Target, a helix-turn-helix Mga DNA-binding trans-acting positive regulator from Thermoprotei: MERKKEILELLIKEGELPTNEIVKKTNLSHSQVFYALKLLQRDGLIREIKRGKVAYWKASDNAQEALKALEQEVKEEVMEGEETTGET

Starting antibody Fv: VH: QVQLVQSGAEVKKPGSSVKVSCKASGYNFGFYTISWVRQAPGQGLEYLGIIYILNDLTNYNEKFKGRVTITADKSTSTAYMELSSLRSEDTAVYYCARHFHLLDSGDAWQDVWGQGTMVTVSS VL: DVVMTQSPLSLPVTLGQPASISCRSSQSDVDDDGDDNLYWFQQRPGQSPRRLIYETSNRDSGVPDRFSGSGSGTDFTLKISRVEAEDVGVYYCMQIDFYLSTFGQGTKLEIK

All structures and effects were predicted computationally, and none was measured by experiment.

## Design 1

The H:p.Arg98Gly and H:p.Leu103Tyr changes seemed to hurt predicted binding greatly. (H: and L: mark the binder's heavy and light chains, each numbered sequentially; target residues have no prefix.) H:Arg98 had formed a salt bridge with Glu77, while H:Leu103 had only grazed Met1. The variant could not be placed reliably. Glycine may have loosened CDR-H3, or tyrosine may have fitted poorly. The starting design remained the incumbent.

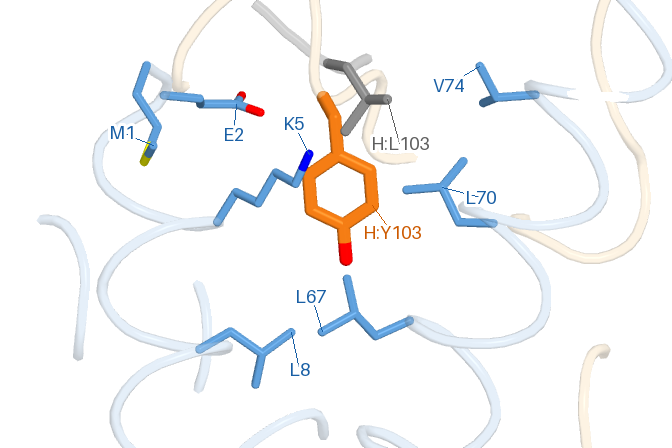
H:p.Leu103Tyr is shown near Met1, Lys5 and Leu70, with the old side chain gray, the new one orange and target residues blue. Each close-up shows one of several predicted models, with close polar atoms joined by dashes; the text follows the consensus of the predictions, so the two can differ.

## Design 2

The H:p.Phe31Tyr, H:p.Leu102Ile and L:p.Tyr99Arg substitutions reduced predicted affinity and were dropped. H:Phe31 had rested on Glu65, Ala66 and Ala69, L:Tyr99 had lain against Arg42, and H:Leu102 had lacked a stable contact. Placing arginine beside Arg42 might have caused repulsion, but no dependable model emerged to support this.

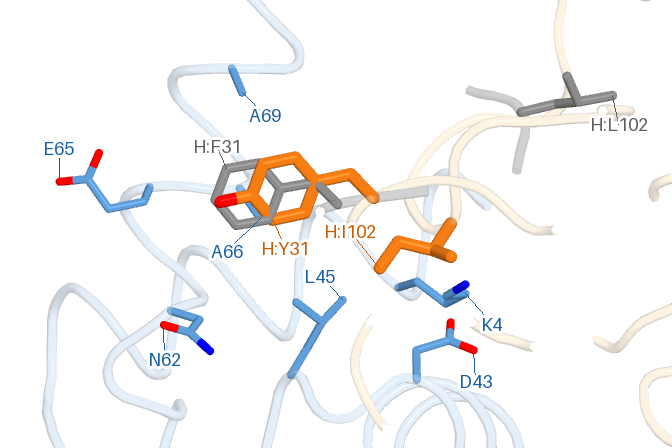
H:p.Phe31Tyr and H:p.Leu102Ile are shown with target Asp43, Glu65, Ala66 and Ala69.

## Design 3

With H:p.Leu103Trp and L:p.Phe98Gln engineered in, the binder was predicted to be a looser partner, and the incumbent stood. L:Phe98 had packed against Tyr35, Lys38, Leu39 and Arg42, a patch that polar glutamine would probably cover less well. The variant's placement was uncertain, and the bulky tryptophan could also have contributed.

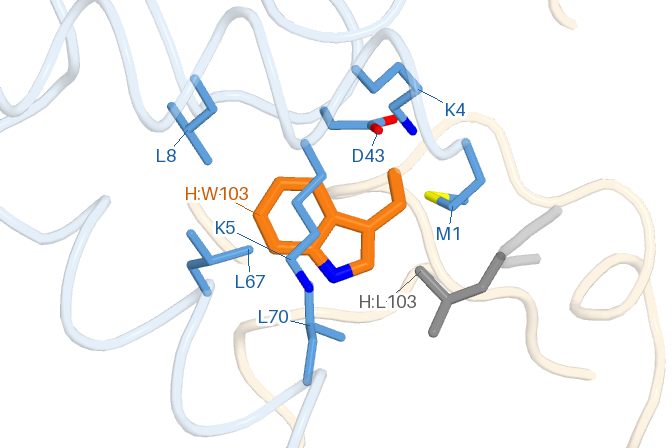
H:p.Leu103Trp is overlaid on the incumbent's pose near target Met1, Lys4, Leu8 and Leu70.

## Design 4

The H:p.Trp109Leu change seemed to help predicted binding, and this design became the incumbent. Tryptophan at this CDR-H3 position had only brushed Val74 and Glu77, whereas leucine packed against both and against Leu70. The smaller side chain probably settled more easily onto the target helix. Elsewhere, H:Leu54 gained contact with Asn62, and L:Tyr99 lost contact with Arg42.

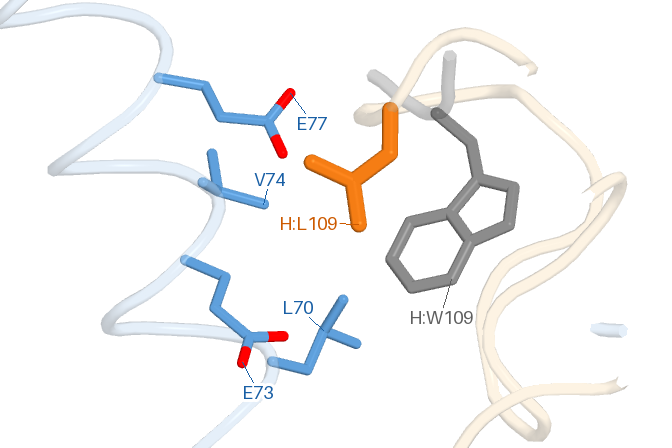
H:p.Trp109Leu is shown with target Leu70, Glu73, Val74 and Glu77.

## Design 5

The H:p.Phe31Asn and L:p.Phe98Val substitutions sharply reduced predicted affinity and were rejected. They removed one aromatic ring from the helix face around Ala66 and another from the Tyr35 patch. Losing nonpolar coverage at both sites was a plausible cause, although the new contacts could not be modelled reliably.

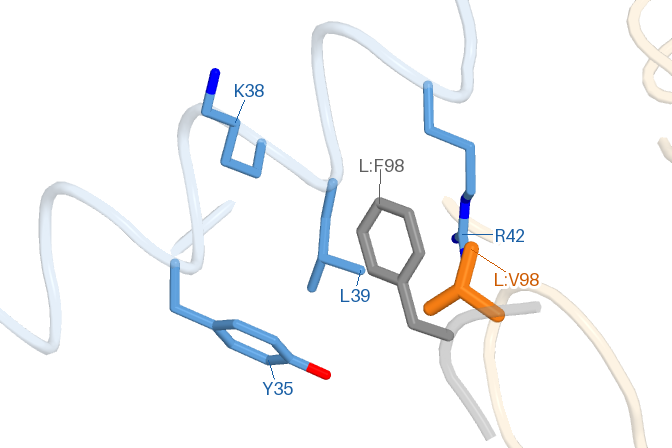
L:p.Phe98Val is overlaid on the incumbent's pose beside target Tyr35, Lys38, Leu39 and Arg42.

## Design 6

Engineering in H:p.Tyr52Lys gave a far looser predicted partner, so tyrosine was retained. This CDR-H2 residue had both packed against Arg42 and hydrogen-bonded to it. No trustworthy complex was obtained with lysine, which presumably took away the flat packing surface and set two positive charges side by side.

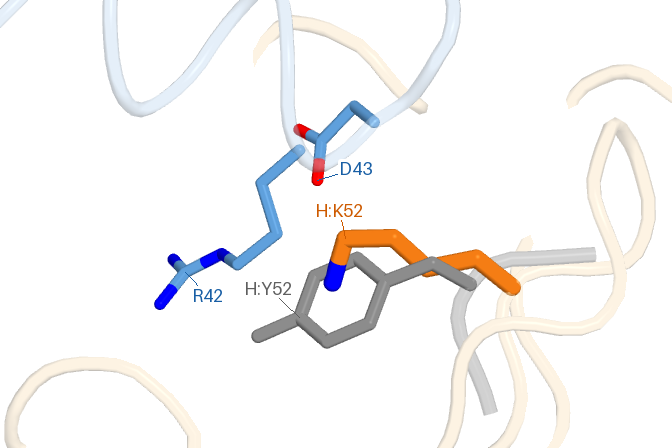
H:p.Tyr52Lys is shown with target Arg42 and Asp43.

## Design 7

The L:p.Asp32Pro and L:p.Phe98Met changes seemed to help predicted binding, and both were carried forward. In the incumbent, L:Asp32 of CDR-L1 had no persistent contact, whereas proline lay against Ser31, Gln32 and Tyr35. Neighbouring L:Asp33 gained a hydrogen bond to Gln32. In CDR-L3, methionine kept the packing with Tyr35, Lys38 and Leu39 and the backbone hydrogen bond to Arg42, though it no longer packed against that arginine. Proline may have added surface and steadied its loop, but neither change was tested alone.

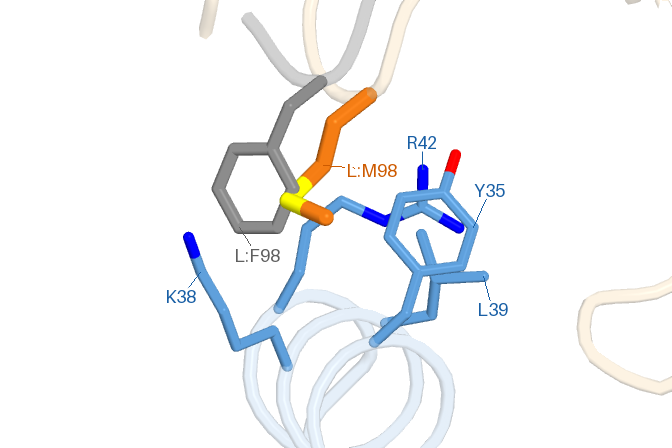
L:p.Phe98Met is shown with target Tyr35, Lys38, Leu39 and Arg42.

## Design 8

The H:p.Phe31Tyr, H:p.Leu54Glu and H:p.Leu109Tyr substitutions greatly reduced predicted affinity and were discarded. H:Leu54 had contacted Leu45 and Asn62, and H:Leu109 had contacted Val74 and Glu77. The variant had no well-defined binding mode. A charge beside Leu45 and added bulk against the target helix were both possible causes.

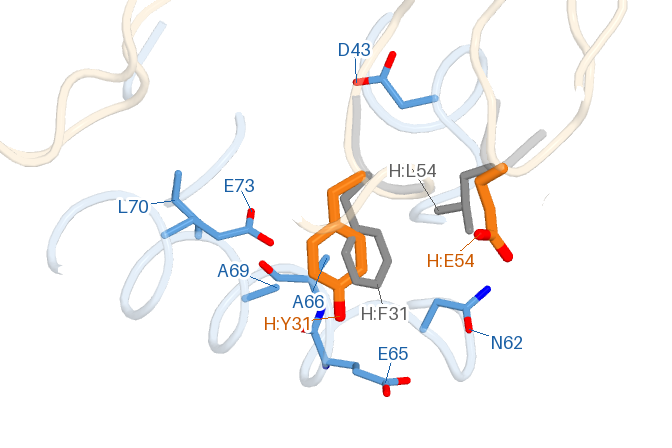
H:p.Phe31Tyr and H:p.Leu54Glu are overlaid on the incumbent's pose near target Asp43, Asn62, Ala66 and Ala69.

## Design 9

Once H:p.Leu103Met, H:p.Ser105Asp and L:p.Asp33Glu were introduced, the target was predicted to find the binder a looser partner, and none was kept. By now H:Leu103 sat among Leu8, Leu45, Ala66 and Leu67. Methionine lost Ala66 but added Lys4, Lys5 and Leu70, and H:Asp105 packed against Met1. L:Glu33 exchanged the hydrogen bond to Gln32 for packing and a backbone hydrogen bond with Arg3. These contacts did not readily explain the decline.

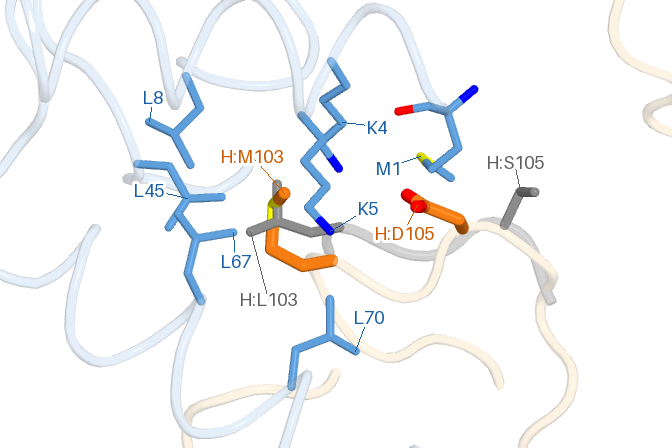
H:p.Leu103Met and H:p.Ser105Asp are shown with target Met1, Leu8, Leu45 and Leu67.

## Design 10

The H:p.Phe31Val, H:p.Leu57Asn and H:p.His101Leu changes seemed to help predicted binding, producing a new incumbent. H:Val31 contacted Leu70 in place of Glu65, Ala66 and Ala69. H:Leu101 gave up histidine's hydrogen bond to the Ala66 backbone and packed against Leu70 and Glu73. H:Asn57 hydrogen-bonded to the backbone of Arg42, a residue that leucine had scarcely reached.

H:Leu102 also gained contact with Leu70, H:Leu54 reached Ala66, and H:Leu103 formed a backbone hydrogen bond to Asp43. Meanwhile, H:Asn55 lost its hydrogen bonds to the Gln41 and Arg42 backbones, and H:Val2 left Glu77. An aliphatic cluster around Leu70 may have outweighed these losses, though no single change could be credited.

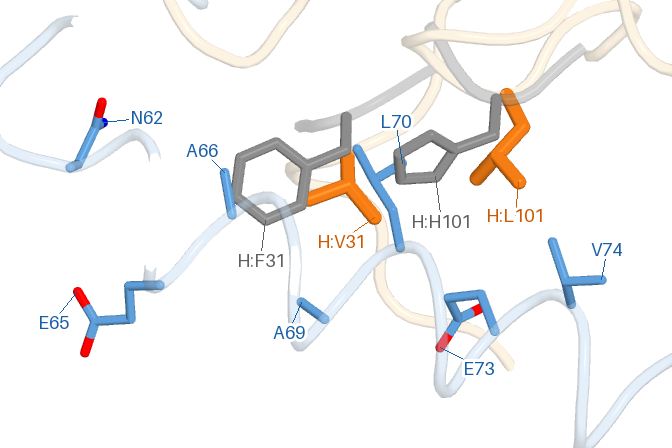
H:p.Phe31Val and H:p.His101Leu are shown with target Ala66, Ala69, Leu70 and Glu73.

## Design 11

The H:p.Asn28His, H:p.Val31Ile and H:p.Asn55Tyr substitutions lowered predicted affinity steeply and were not adopted. H:His28 kept the backbone hydrogen bond to Glu73 but lost the packing. H:Ile31 spread from Leu70 onto Ala66, Ala69 and Glu73, and H:Tyr55 stayed on Gly44. The contacts left the size of the loss unexplained, although tyrosine may have been awkward against the target loop.

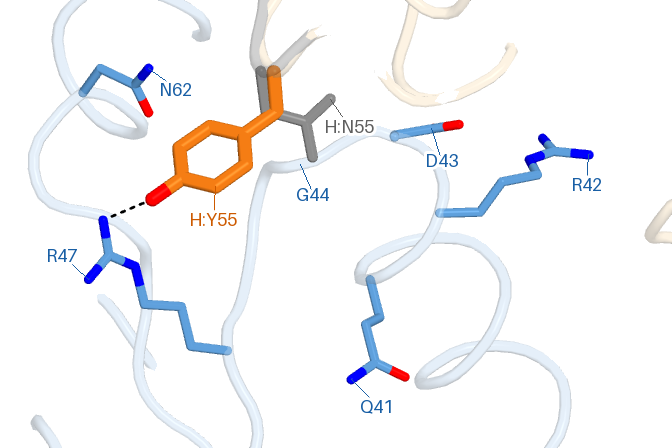
H:p.Asn55Tyr is shown with target Gln41, Arg42, Asp43 and Gly44.

## Design 12

With H:p.Asn55Val and L:p.Asp33Gly built in, the binder was predicted to be a much looser partner, leaving the incumbent in place. Valine still touched Gly44, but glycine forfeited the salt bridge to Arg3 and the hydrogen bond to Gln32. Packing was also lost between H:Asn28 and Glu73, H:Tyr52 and Arg42, and H:Leu54 and Leu45. New CDR-H2 contacts with Asp43, Gly44 and Asn62 apparently did not compensate.

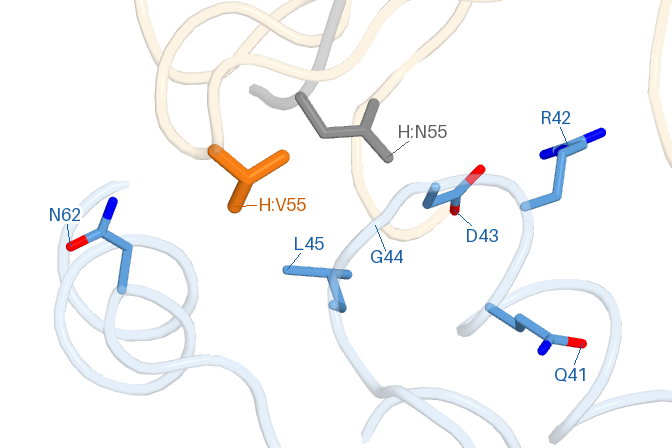
H:p.Asn55Val is shown with target Arg42, Gly44, Leu45 and Asn62.

## Design 13

The H:p.Leu54Val and H:p.Asn55Arg changes seemed to hurt predicted binding severely and were dropped. The shorter valine retained Leu45 but no longer reached Gly44 or Ala66, while arginine stayed against Gly44. H:Asn57 gained a hydrogen bond to the Gln41 backbone, and H:Arg98 lost its salt bridge. A poorer fit of CDR-H2 against the target loop was a plausible explanation.

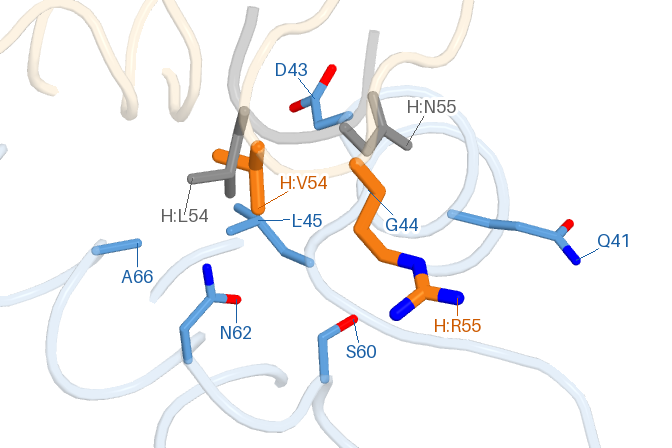
H:p.Leu54Val and H:p.Asn55Arg are shown with target Gly44, Leu45, Asn62 and Ala66.

## Design 14

The H:p.Ser105Phe and H:p.Gln110Lys substitutions were roughly neutral for predicted affinity, so the incumbent was kept. Phenylalanine reached Leu70, Glu71 and Val74, where serine had made no lasting contact. H:Lys110 formed a backbone hydrogen bond to Glu77, and H:Asp104 gained a salt bridge with Lys4. Why these additions brought no clear benefit was not evident.

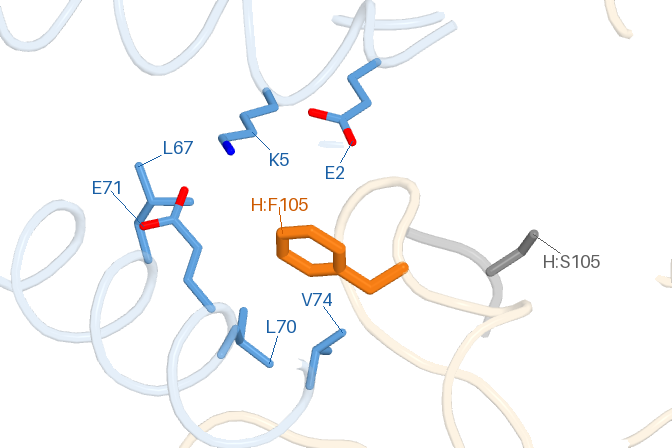
H:p.Ser105Phe is shown near target Leu70, Glu71 and Val74, with the earlier binder overlaid on the new pose.

## Design 15

Engineering in H:p.Asn57Tyr, H:p.Leu103Thr and H:p.Leu109Tyr yielded a far looser predicted partner, which was rejected. H:Tyr57 lost the hydrogen bond to the Arg42 backbone, and H:Tyr109 lost Glu77. H:Leu103 had nestled among Lys4, Lys5, Leu8, Leu45 and Leu70, with backbone hydrogen bonds to Lys4 and Asp43. Threonine, probably too short and polar for this site, merely skimmed Met1 and Lys4. H:Asn28 and H:Arg98 also lost their glutamate partners, although H:Leu101 gained Asp43 and H:Leu102 gained Leu45.

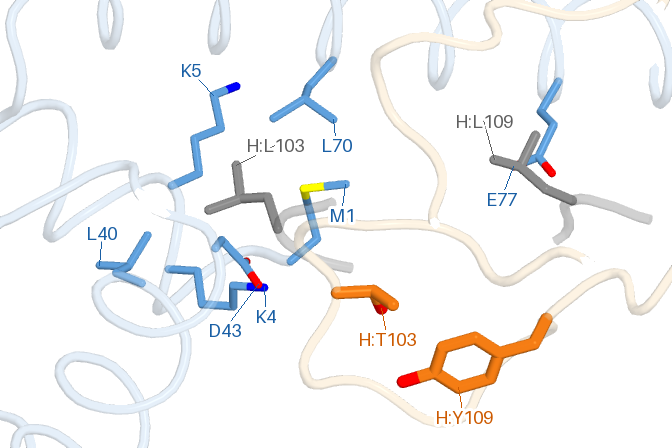
H:p.Leu103Thr and H:p.Leu109Tyr are shown with target Met1, Lys4, Leu70 and Glu77.

## Design 16

The H:p.Asn28Thr, H:p.Ser105Phe and H:p.Ala108Leu changes seemed to do little to predicted binding and were not retained. H:Thr28 hydrogen-bonded to Glu73, replacing asparagine's backbone bond and packing. H:Phe105 lay on Leu70 and Val74, and H:Leu108 just reached Val74 and Glu77. H:Asp104 traded Met1 for a salt bridge with Lys4, while H:Arg98 lost its bridge to Glu77. Gains and losses may have cancelled.

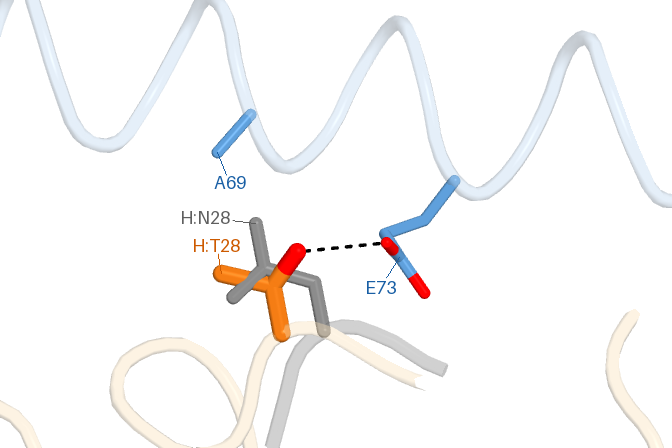
H:p.Asn28Thr is shown with target Ala69 and Glu73.

## Final design

Design 10 was the best overall, with far better predicted binding than the start and a moderately confident interface model. It carried H:p.Phe31Val, H:p.Leu57Asn, H:p.His101Leu, H:p.Trp109Leu, L:p.Asp32Pro and L:p.Phe98Met.

Final sequence: VH: QVQLVQSGAEVKKPGSSVKVSCKASGYNFGVYTISWVRQAPGQGLEYLGIIYILNDNTNYNEKFKGRVTITADKSTSTAYMELSSLRSEDTAVYYCARHFLLLDSGDALQDVWGQGTMVTVSS VL: DVVMTQSPLSLPVTLGQPASISCRSSQSDVDPDGDDNLYWFQQRPGQSPRRLIYETSNRDSGVPDRFSGSGSGTDFTLKISRVEAEDVGVYYCMQIDMYLSTFGQGTKLEIK

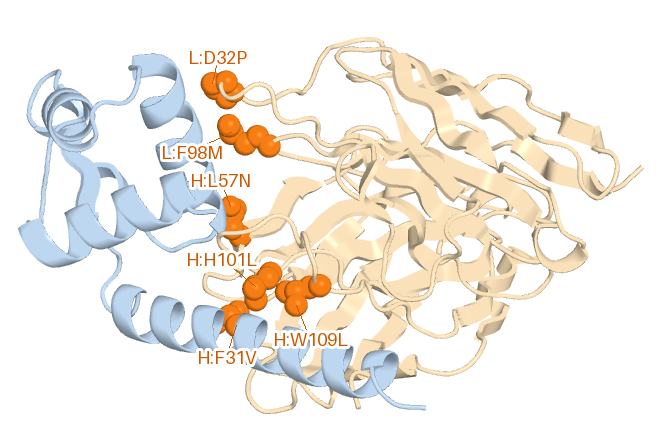
The final complex is shown with the target pale blue, the binder pale orange and side chains that differ from the start as orange spheres.

## What the predictions favored

The predictions favored aliphatic side chains along the target helix bearing Leu70: valine at H:31 and leucines at H:101, H:102 and H:109. H:Leu103 extended this surface to Leu8 and Leu45, and H:Leu54 covered Gly44, Leu45 and Ala66. Around Tyr35, proline at L:32 together with a long nonpolar residue at L:98 was preferred.

Polar contacts bordered these patches. Arg42 was engaged by H:Tyr52, H:Asn57 and the L:Met98 backbone, and Glu73 by H:Asn28 and H:Tyr32. L:Asp33 paired with Arg3 and H:Arg98 with Glu77, although one design lost the latter bridge at no net cost.

The clearest things to avoid, each isolated by a single change, were lysine at H:52 and tryptophan at H:109. Combined changes also argued, less directly, against replacing H:Leu54, H:Asn55, H:Arg98, H:Leu103 or L:Asp33, against tyrosine at H:31 or H:109, and against small or polar residues at L:98. Extra contacts, such as those of phenylalanine at H:105, did not guarantee better predicted binding.